The target was a large polyvalent protein-associated domain-containing protein from Eubacteriales, possibly just one domain of it.

Target sequence: MLGRLISDCEYYLGYGYRDPDKLWAHDEKEQIEKIKKIWLSFSELEKPEWLTWEQIIAYEKEMCK

The site combined a helical surface (target E10, Y11, L13, Q55, A58, Y59 and E62) with loop residues G14 through R18 and K65. The binder was an antibody Fv, with its heavy chain (HC) and light chain (LC) each numbered sequentially here.

Starting design: VH: EVQLQQSGPELEKPGASVKISCKASGYAFFLLTFNWVKQSNGKSLEWIGNIDARYGDTSYNQKFKGRATLTVDKSSSTAYMQLKSLTSEDSAVYYCARTLAGGPLFDYWGQGTTLTVSS VL: DIQMTQSPASLSASVGETVTITCRASKNINKRVAWYQQKQGKSPQLLVYNAKNLAEGVPSRFSGSGSGTQFSLKINSLQPEDFGSYYCQHLIGLPPTFGGGTKLEIK

No experiment stands behind the structures or binding outcomes below; all are computed predictions. Each trial edited the best design so far, which I call the baseline.

In trial 1, HC L105Y appeared highly unfavorable to predicted binding. The CDR-H3 leucine had only grazed target R18, yet with tyrosine the complex could not be modelled reliably. That slim contact hardly explained the loss, though the ring may have been too bulky for the loop.

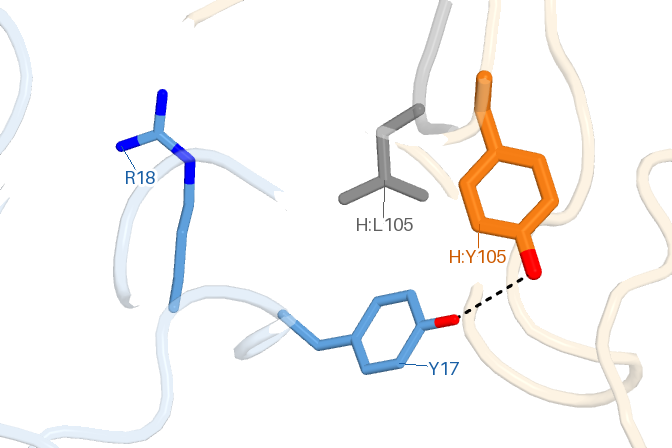
HC L105Y near target Y17 and R18, with the old side chain gray, the new one orange and target residues blue. Here and below, any dashes link polar atoms that lie close in one sampled model; the text counts only contacts that most of the models share.

Predicted affinity following HC Y27H/A28W/L100V and LC E56G decreased in trial 2. In CDR-H1, W28 lay against target I57, A58, K61 and E62, but H27 lost the tyrosine's packing and its hydrogen bond to target E62. The shorter HC V100 kept target L13 without reaching E62, and LC G56 gave up target K65. The new tryptophan surface apparently did not repay those losses.

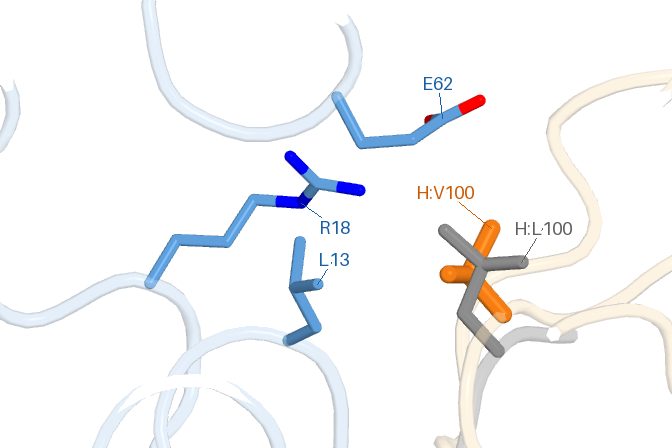
HC L100V with target L13, R18 and E62.

Trial 3, HC F30Y, is worth a look because it greatly impaired modelled binding. The CDR-H1 phenylalanine had rested on target Q55, A58 and Y59, whereas tyrosine kept only Q55. Burying a hydroxyl without a partner is costly, which may explain why the ring no longer settled against this helix.

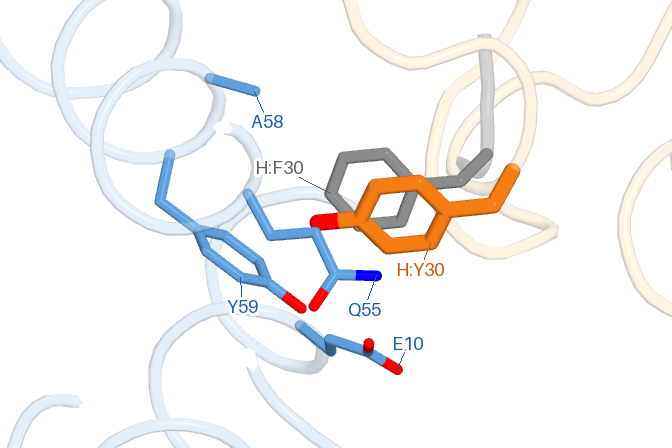
HC F30Y with target E10, Q55, A58 and Y59.

Introduced in trial 4, HC L105G and LC R32L were a large setback for predicted binding. HC L105 had skimmed target R18, and R32 in CDR-L1 had leaned on target Y17. No dependable binding mode emerged. A floppier CDR-H3 or the loss of arginine against an aromatic ring could each have contributed.

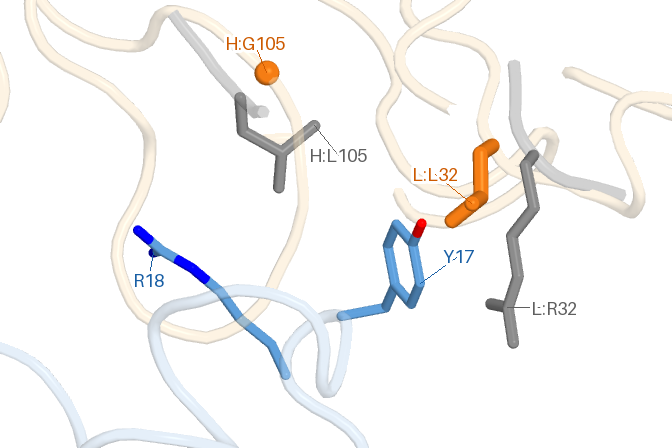
LC R32L and HC L105G laid onto the earlier design's pose, with target Y17 and R18.

For trial 5, HC G103A, the prediction was a probably neutral change. Glycine had only brushed target G14 and Y15, while alanine packed against both and Y17. HC L105 also gained target Y17, but HC P104 lost it and HC A101 lost target E10. Contacts seemed to have been traded evenly, and the edit was not kept.

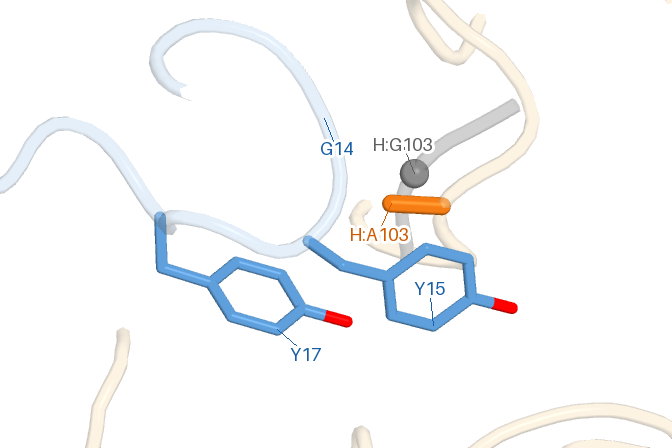
HC G103A with target G14, Y15 and Y17.

Trial 6 altered the binder by HC L31H/L100I/D107M, and its modelled grip loosened sharply. HC L31 had covered target E10 and Y59, HC L100 had covered target L13 and E62, and HC D107 had formed a salt bridge with target R18. Methionine could not supply that charge, but the variant's placement was uncertain and no single edit could be blamed.

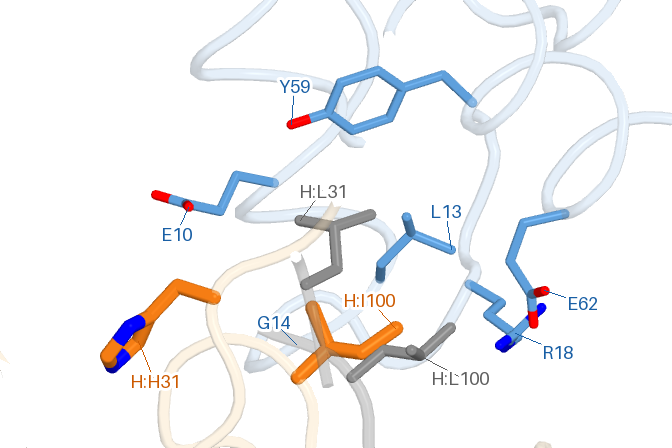
HC L31H/L100I with target E10, L13, G14, R18, Y59 and E62.

In trial 7, HC Y27N/L100K with LC N50I seemed very unfavorable to computed binding, and gave no trustworthy complex. Lysine put a charge where leucine had met hydrophobic target L13. Isoleucine's side chain could not replace the hydrogen bond from LC N50 to the target Y17 backbone, and the ring beside target K61 and E62 was gone too. Any of these might have mattered.

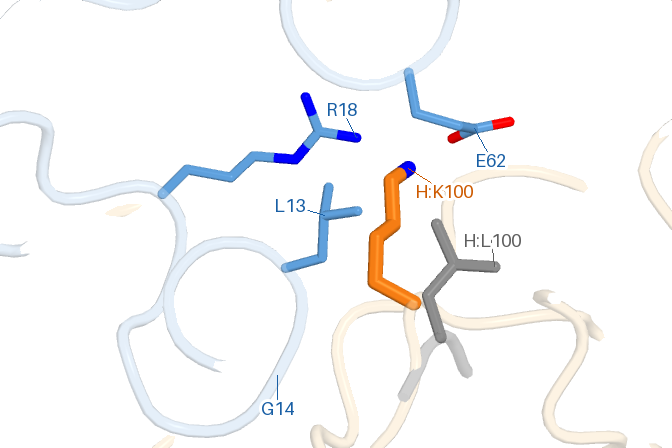
HC L100K with target L13, G14, R18 and E62.

Following LC N53K in trial 8, predicted affinity increased over the baseline. Neither asparagine nor lysine at this CDR-L2 position touched the target consistently, so the contacts did not explain the gain. The variant became the new baseline.

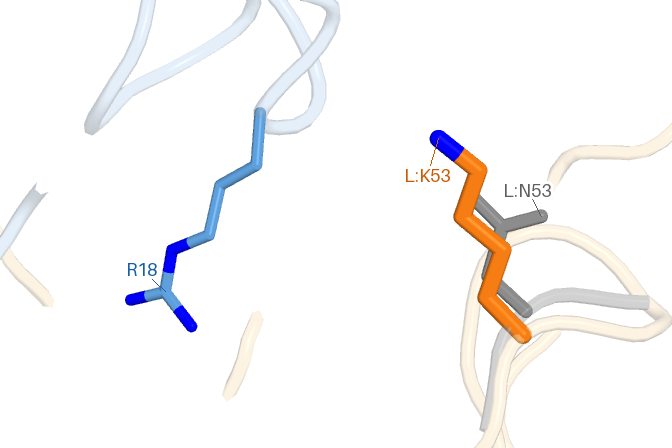
LC N53K with target R18.

Trial 9 combined HC L100M with LC N50D/L91S/G93T, which severely impaired predicted binding and left the docking unresolved. In the baseline, LC N50 and the backbone of LC L91 had both hydrogen-bonded to target Y17, with the leucine also packing against it. HC L100 had met target L13 and E62, and LC G93 had grazed target Y15. Both halves of the site may have been disturbed at once.

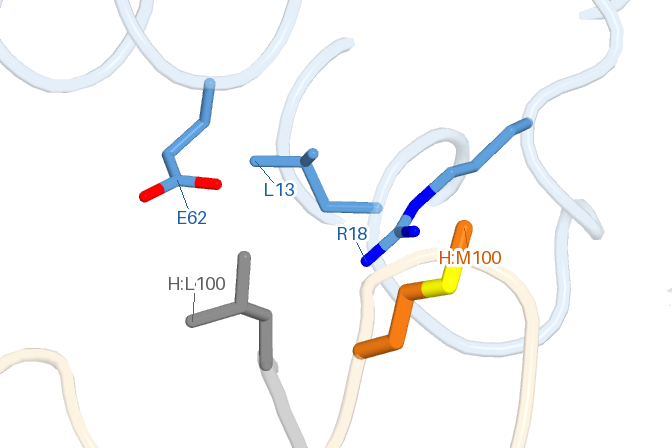
HC L100M laid onto the earlier design's pose, with target L13, R18 and E62.

Introduced together in trial 10, HC R54T and LC N50E/G93D were a major predicted setback, with no convincing pose. The edits removed the CDR-H2 salt bridge to target E10 and put acids at positions that had adjoined target Y17 and Y15. Unlike asparagine, a charged glutamate side chain cannot donate a hydrogen bond, which might have cost the link to the target Y17 backbone.

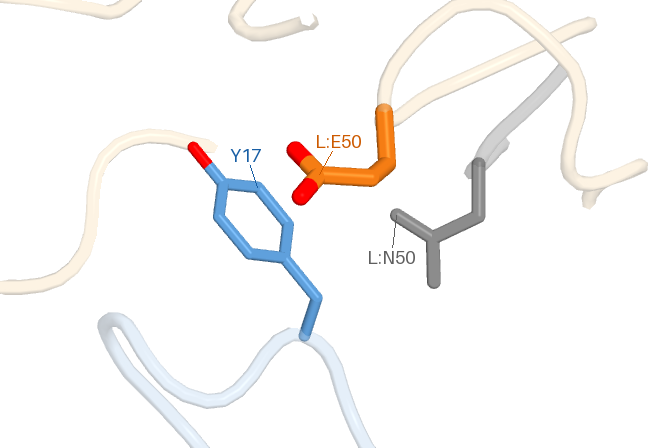
LC N50E with target Y17.

For trial 11, HC L31M/A101F/G103A/P104L, the prediction was a better binder. HC M31 left target E10, kept Y59 and added L13, A58 and E62. HC F101 spread over target E10, L13 and Y59, where alanine had reached only E10. Along the target loop, HC A103 packed against G14, Y15 and Y17, and HC L105 gained Y17. The backbones of HC G102 and L104 hydrogen-bonded to target Y15 and Y17, respectively, although HC Y27 lost its contacts.

Larger nonpolar side chains plausibly filled the helical surface better, while replacing proline freed a backbone NH. Alanine at HC 103 had been neutral alone, and the other edits were not isolated, so the credit belonged to the set. All four were carried forward.

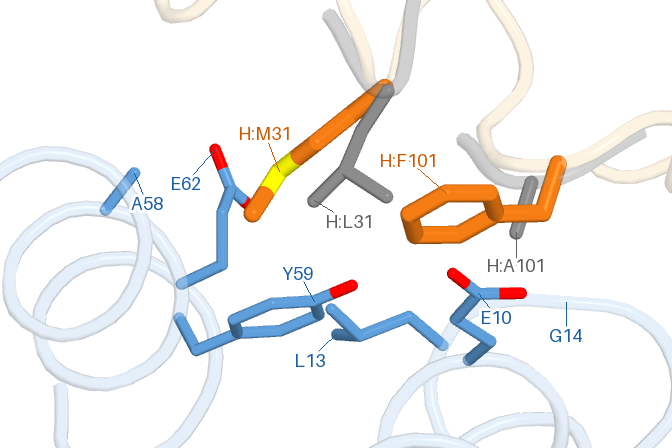
HC L31M/A101F with target E10, L13, G14, A58, Y59 and E62.

Trial 12 changed the binder by HC L105F, and its predicted hold became far looser. Phenylalanine still met target Y17, but HC A103 lost target Y15 and Y17, and HC L104 lost target Y15. New contacts with target R18, including a salt bridge from HC D107, did not compensate. As with tyrosine earlier, an aromatic ring here may have displaced the neighboring CDR-H3 residues.

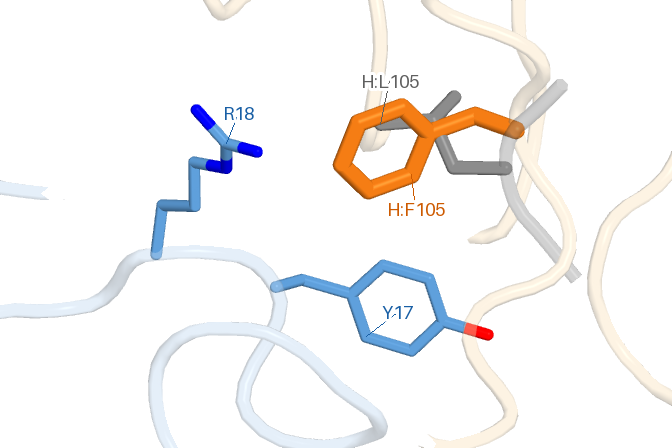
HC L105F with target Y17 and R18.

Placed in the baseline in trial 13, HC G102L looked strongly unfavorable to modelled binding. Glycine's backbone hydrogen bond to target Y15 gave way to glancing contact with G14 and Y15, and HC A103 and L104 also came off that tyrosine. LC E56 gained a salt bridge to target K65, to little avail. The turn probably needed glycine's small size or backbone freedom.

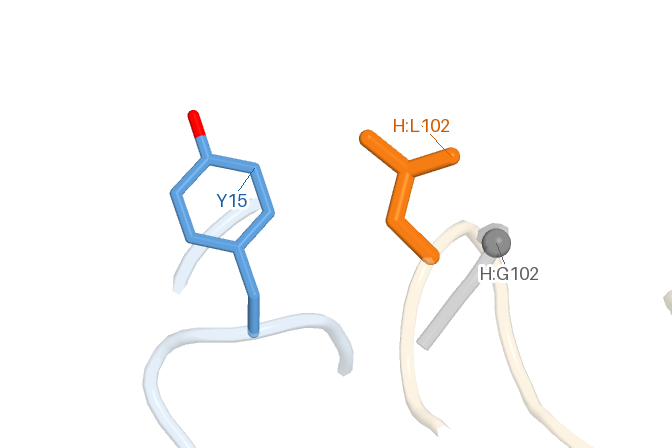
HC G102L with target Y15.

Computed affinity following LC L94P was about maintained in trial 14. The CDR-L3 leucine had made no lasting contact, and proline only brushed target Y15, consistent with a position at the rim. The baseline stayed as it was.

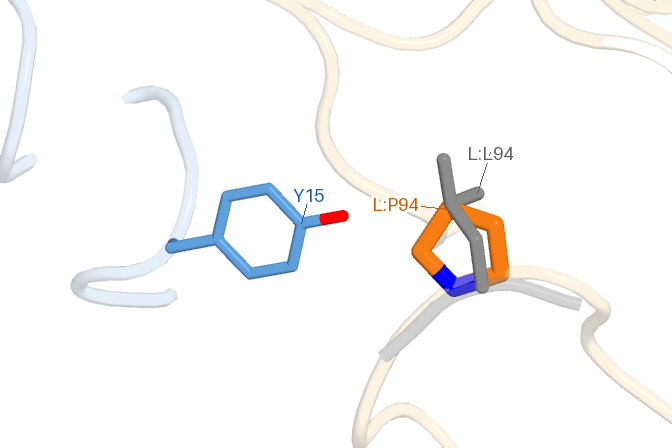
LC L94P with target Y15.

Trial 15 paired HC F30Y with LC N50E, which badly impaired predicted binding. The original residues had supplied packing on target Q55, A58 and Y59 and a hydrogen bond to the target Y17 backbone; the variant could not be placed with confidence. HC F30Y had already been damaging alone, so this said little about the glutamate.

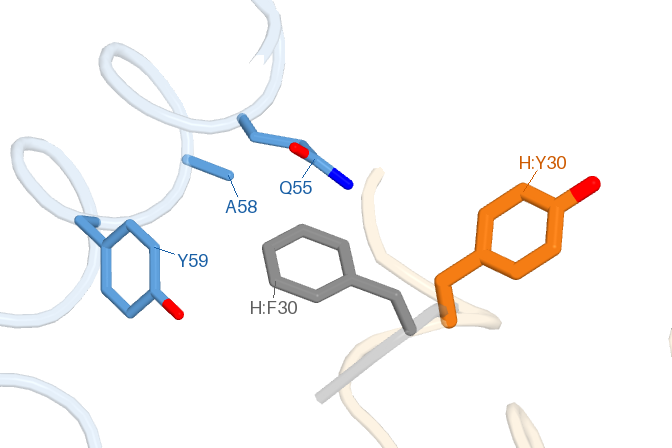
HC F30Y laid onto the earlier design's pose, with target Q55, A58 and Y59.

Brought in for trial 16, HC F30V/L105I and LC R32V/Y49S were a large setback for computed binding, leaving no reliable arrangement. HC F30 had covered target Q55, A58 and Y59, HC L105 and LC R32 had pressed on target Y17, and framework residue LC Y49 had skirted target Y17 and R18. Smaller or differently branched side chains probably could not preserve that packing.

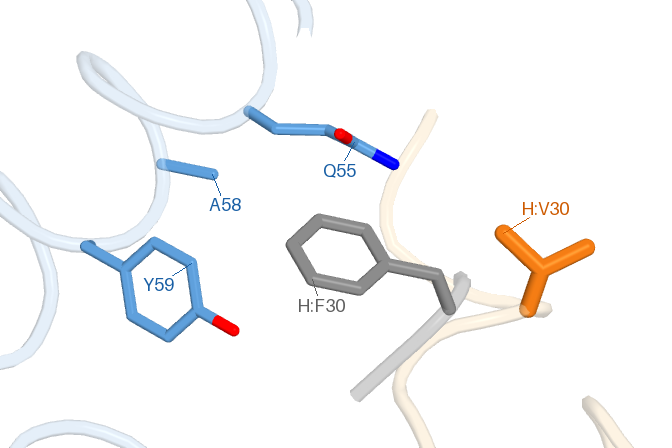
HC F30V laid onto the earlier design's pose, with target Q55, A58 and Y59.

For trial 17, HC T99S with LC I92V/G93N, the computed verdict was a better binder. HC 99 and LC 93 had no consistent target contact before or after, and LC 92 remained at the edge of target Y15. Elsewhere, LC Y49 gained packing on target R18 while HC L100 lost target E62. These shifts did not clearly explain the improvement. All three edits entered the baseline.

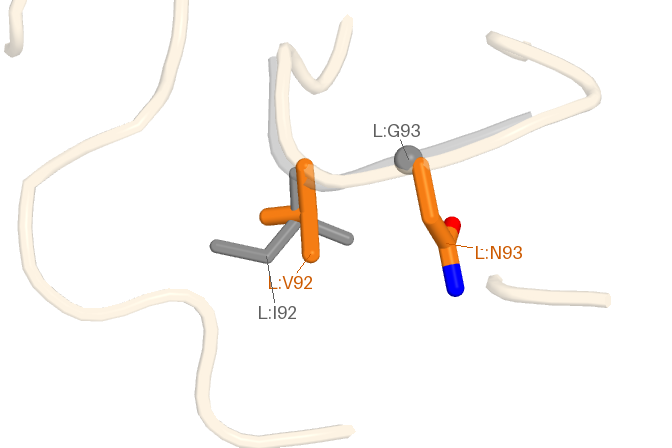
LC I92V/G93N, with no target residue close enough to be drawn.

Trial 18 altered the binder by HC Y27F and LC L94P, and its predicted grip tightened. HC Y27 had been touching target K61 in this baseline, whereas phenylalanine made no persistent contact; the proline again grazed target Y15. The proline's earlier neutrality hinted at a role for HC Y27F, but the background had changed and the contacts offered no explanation. Both edits were kept.

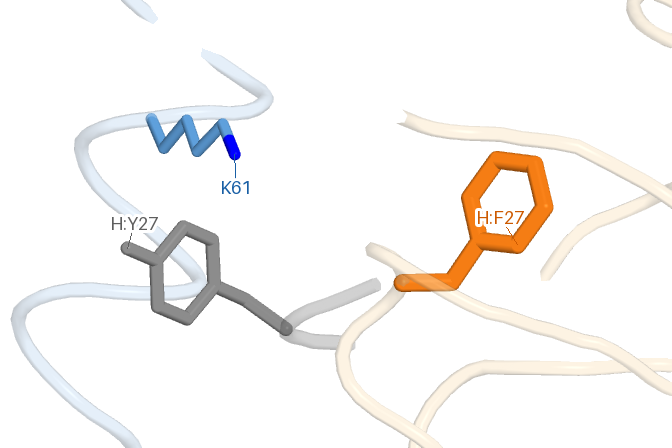
HC Y27F with target K61.

That variant was the best overall, with a confidently modelled interface and far better predicted binding than the start. It carried HC Y27F/L31M/T99S/A101F/G103A/P104L and LC N53K/I92V/G93N/L94P.

Final design: VH: EVQLQQSGPELEKPGASVKISCKASGFAFFMLTFNWVKQSNGKSLEWIGNIDARYGDTSYNQKFKGRATLTVDKSSSTAYMQLKSLTSEDSAVYYCARSLFGALLFDYWGQGTTLTVSS VL: DIQMTQSPASLSASVGETVTITCRASKNINKRVAWYQQKQGKSPQLLVYNAKKLAEGVPSRFSGSGSGTQFSLKINSLQPEDFGSYYCQHLVNPPPTFGGGTKLEIK

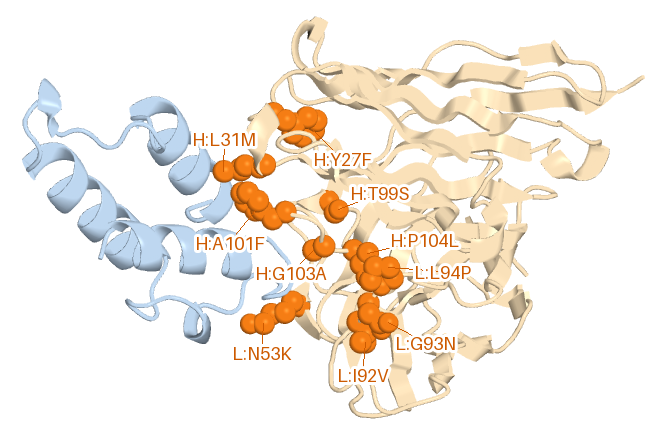
The whole final complex, with the target pale blue, the binder pale orange and side chains that differ from the start as orange spheres.

On the target's helices, the predictions favored broad nonpolar coverage: phenylalanine at HC 30 against target Q55, A58 and Y59, with HC M31, L100 and F101 gathered around target L13. Arginines at HC 54 and 98 paired with target E10 and E62, respectively.

On the target's loop, they favored close packing with backbone hydrogen bonds. That meant glycine at HC 102, a small alanine at HC 103 and leucines at HC 104 and 105 along target G14, Y15 and Y17. LC R32, N50 and L91 enclosed target Y17 further, and LC Y49 lay against target R18.

The clearest things to avoid, each predicted to be costly alone, were a tyrosine hydroxyl at HC 30, leucine's bulk at HC 102 and an aromatic ring at HC 105. Replacing HC L100, LC R32 or LC N50 also always went with weaker predicted binding, but only alongside other edits, so the case for preserving them was less certain.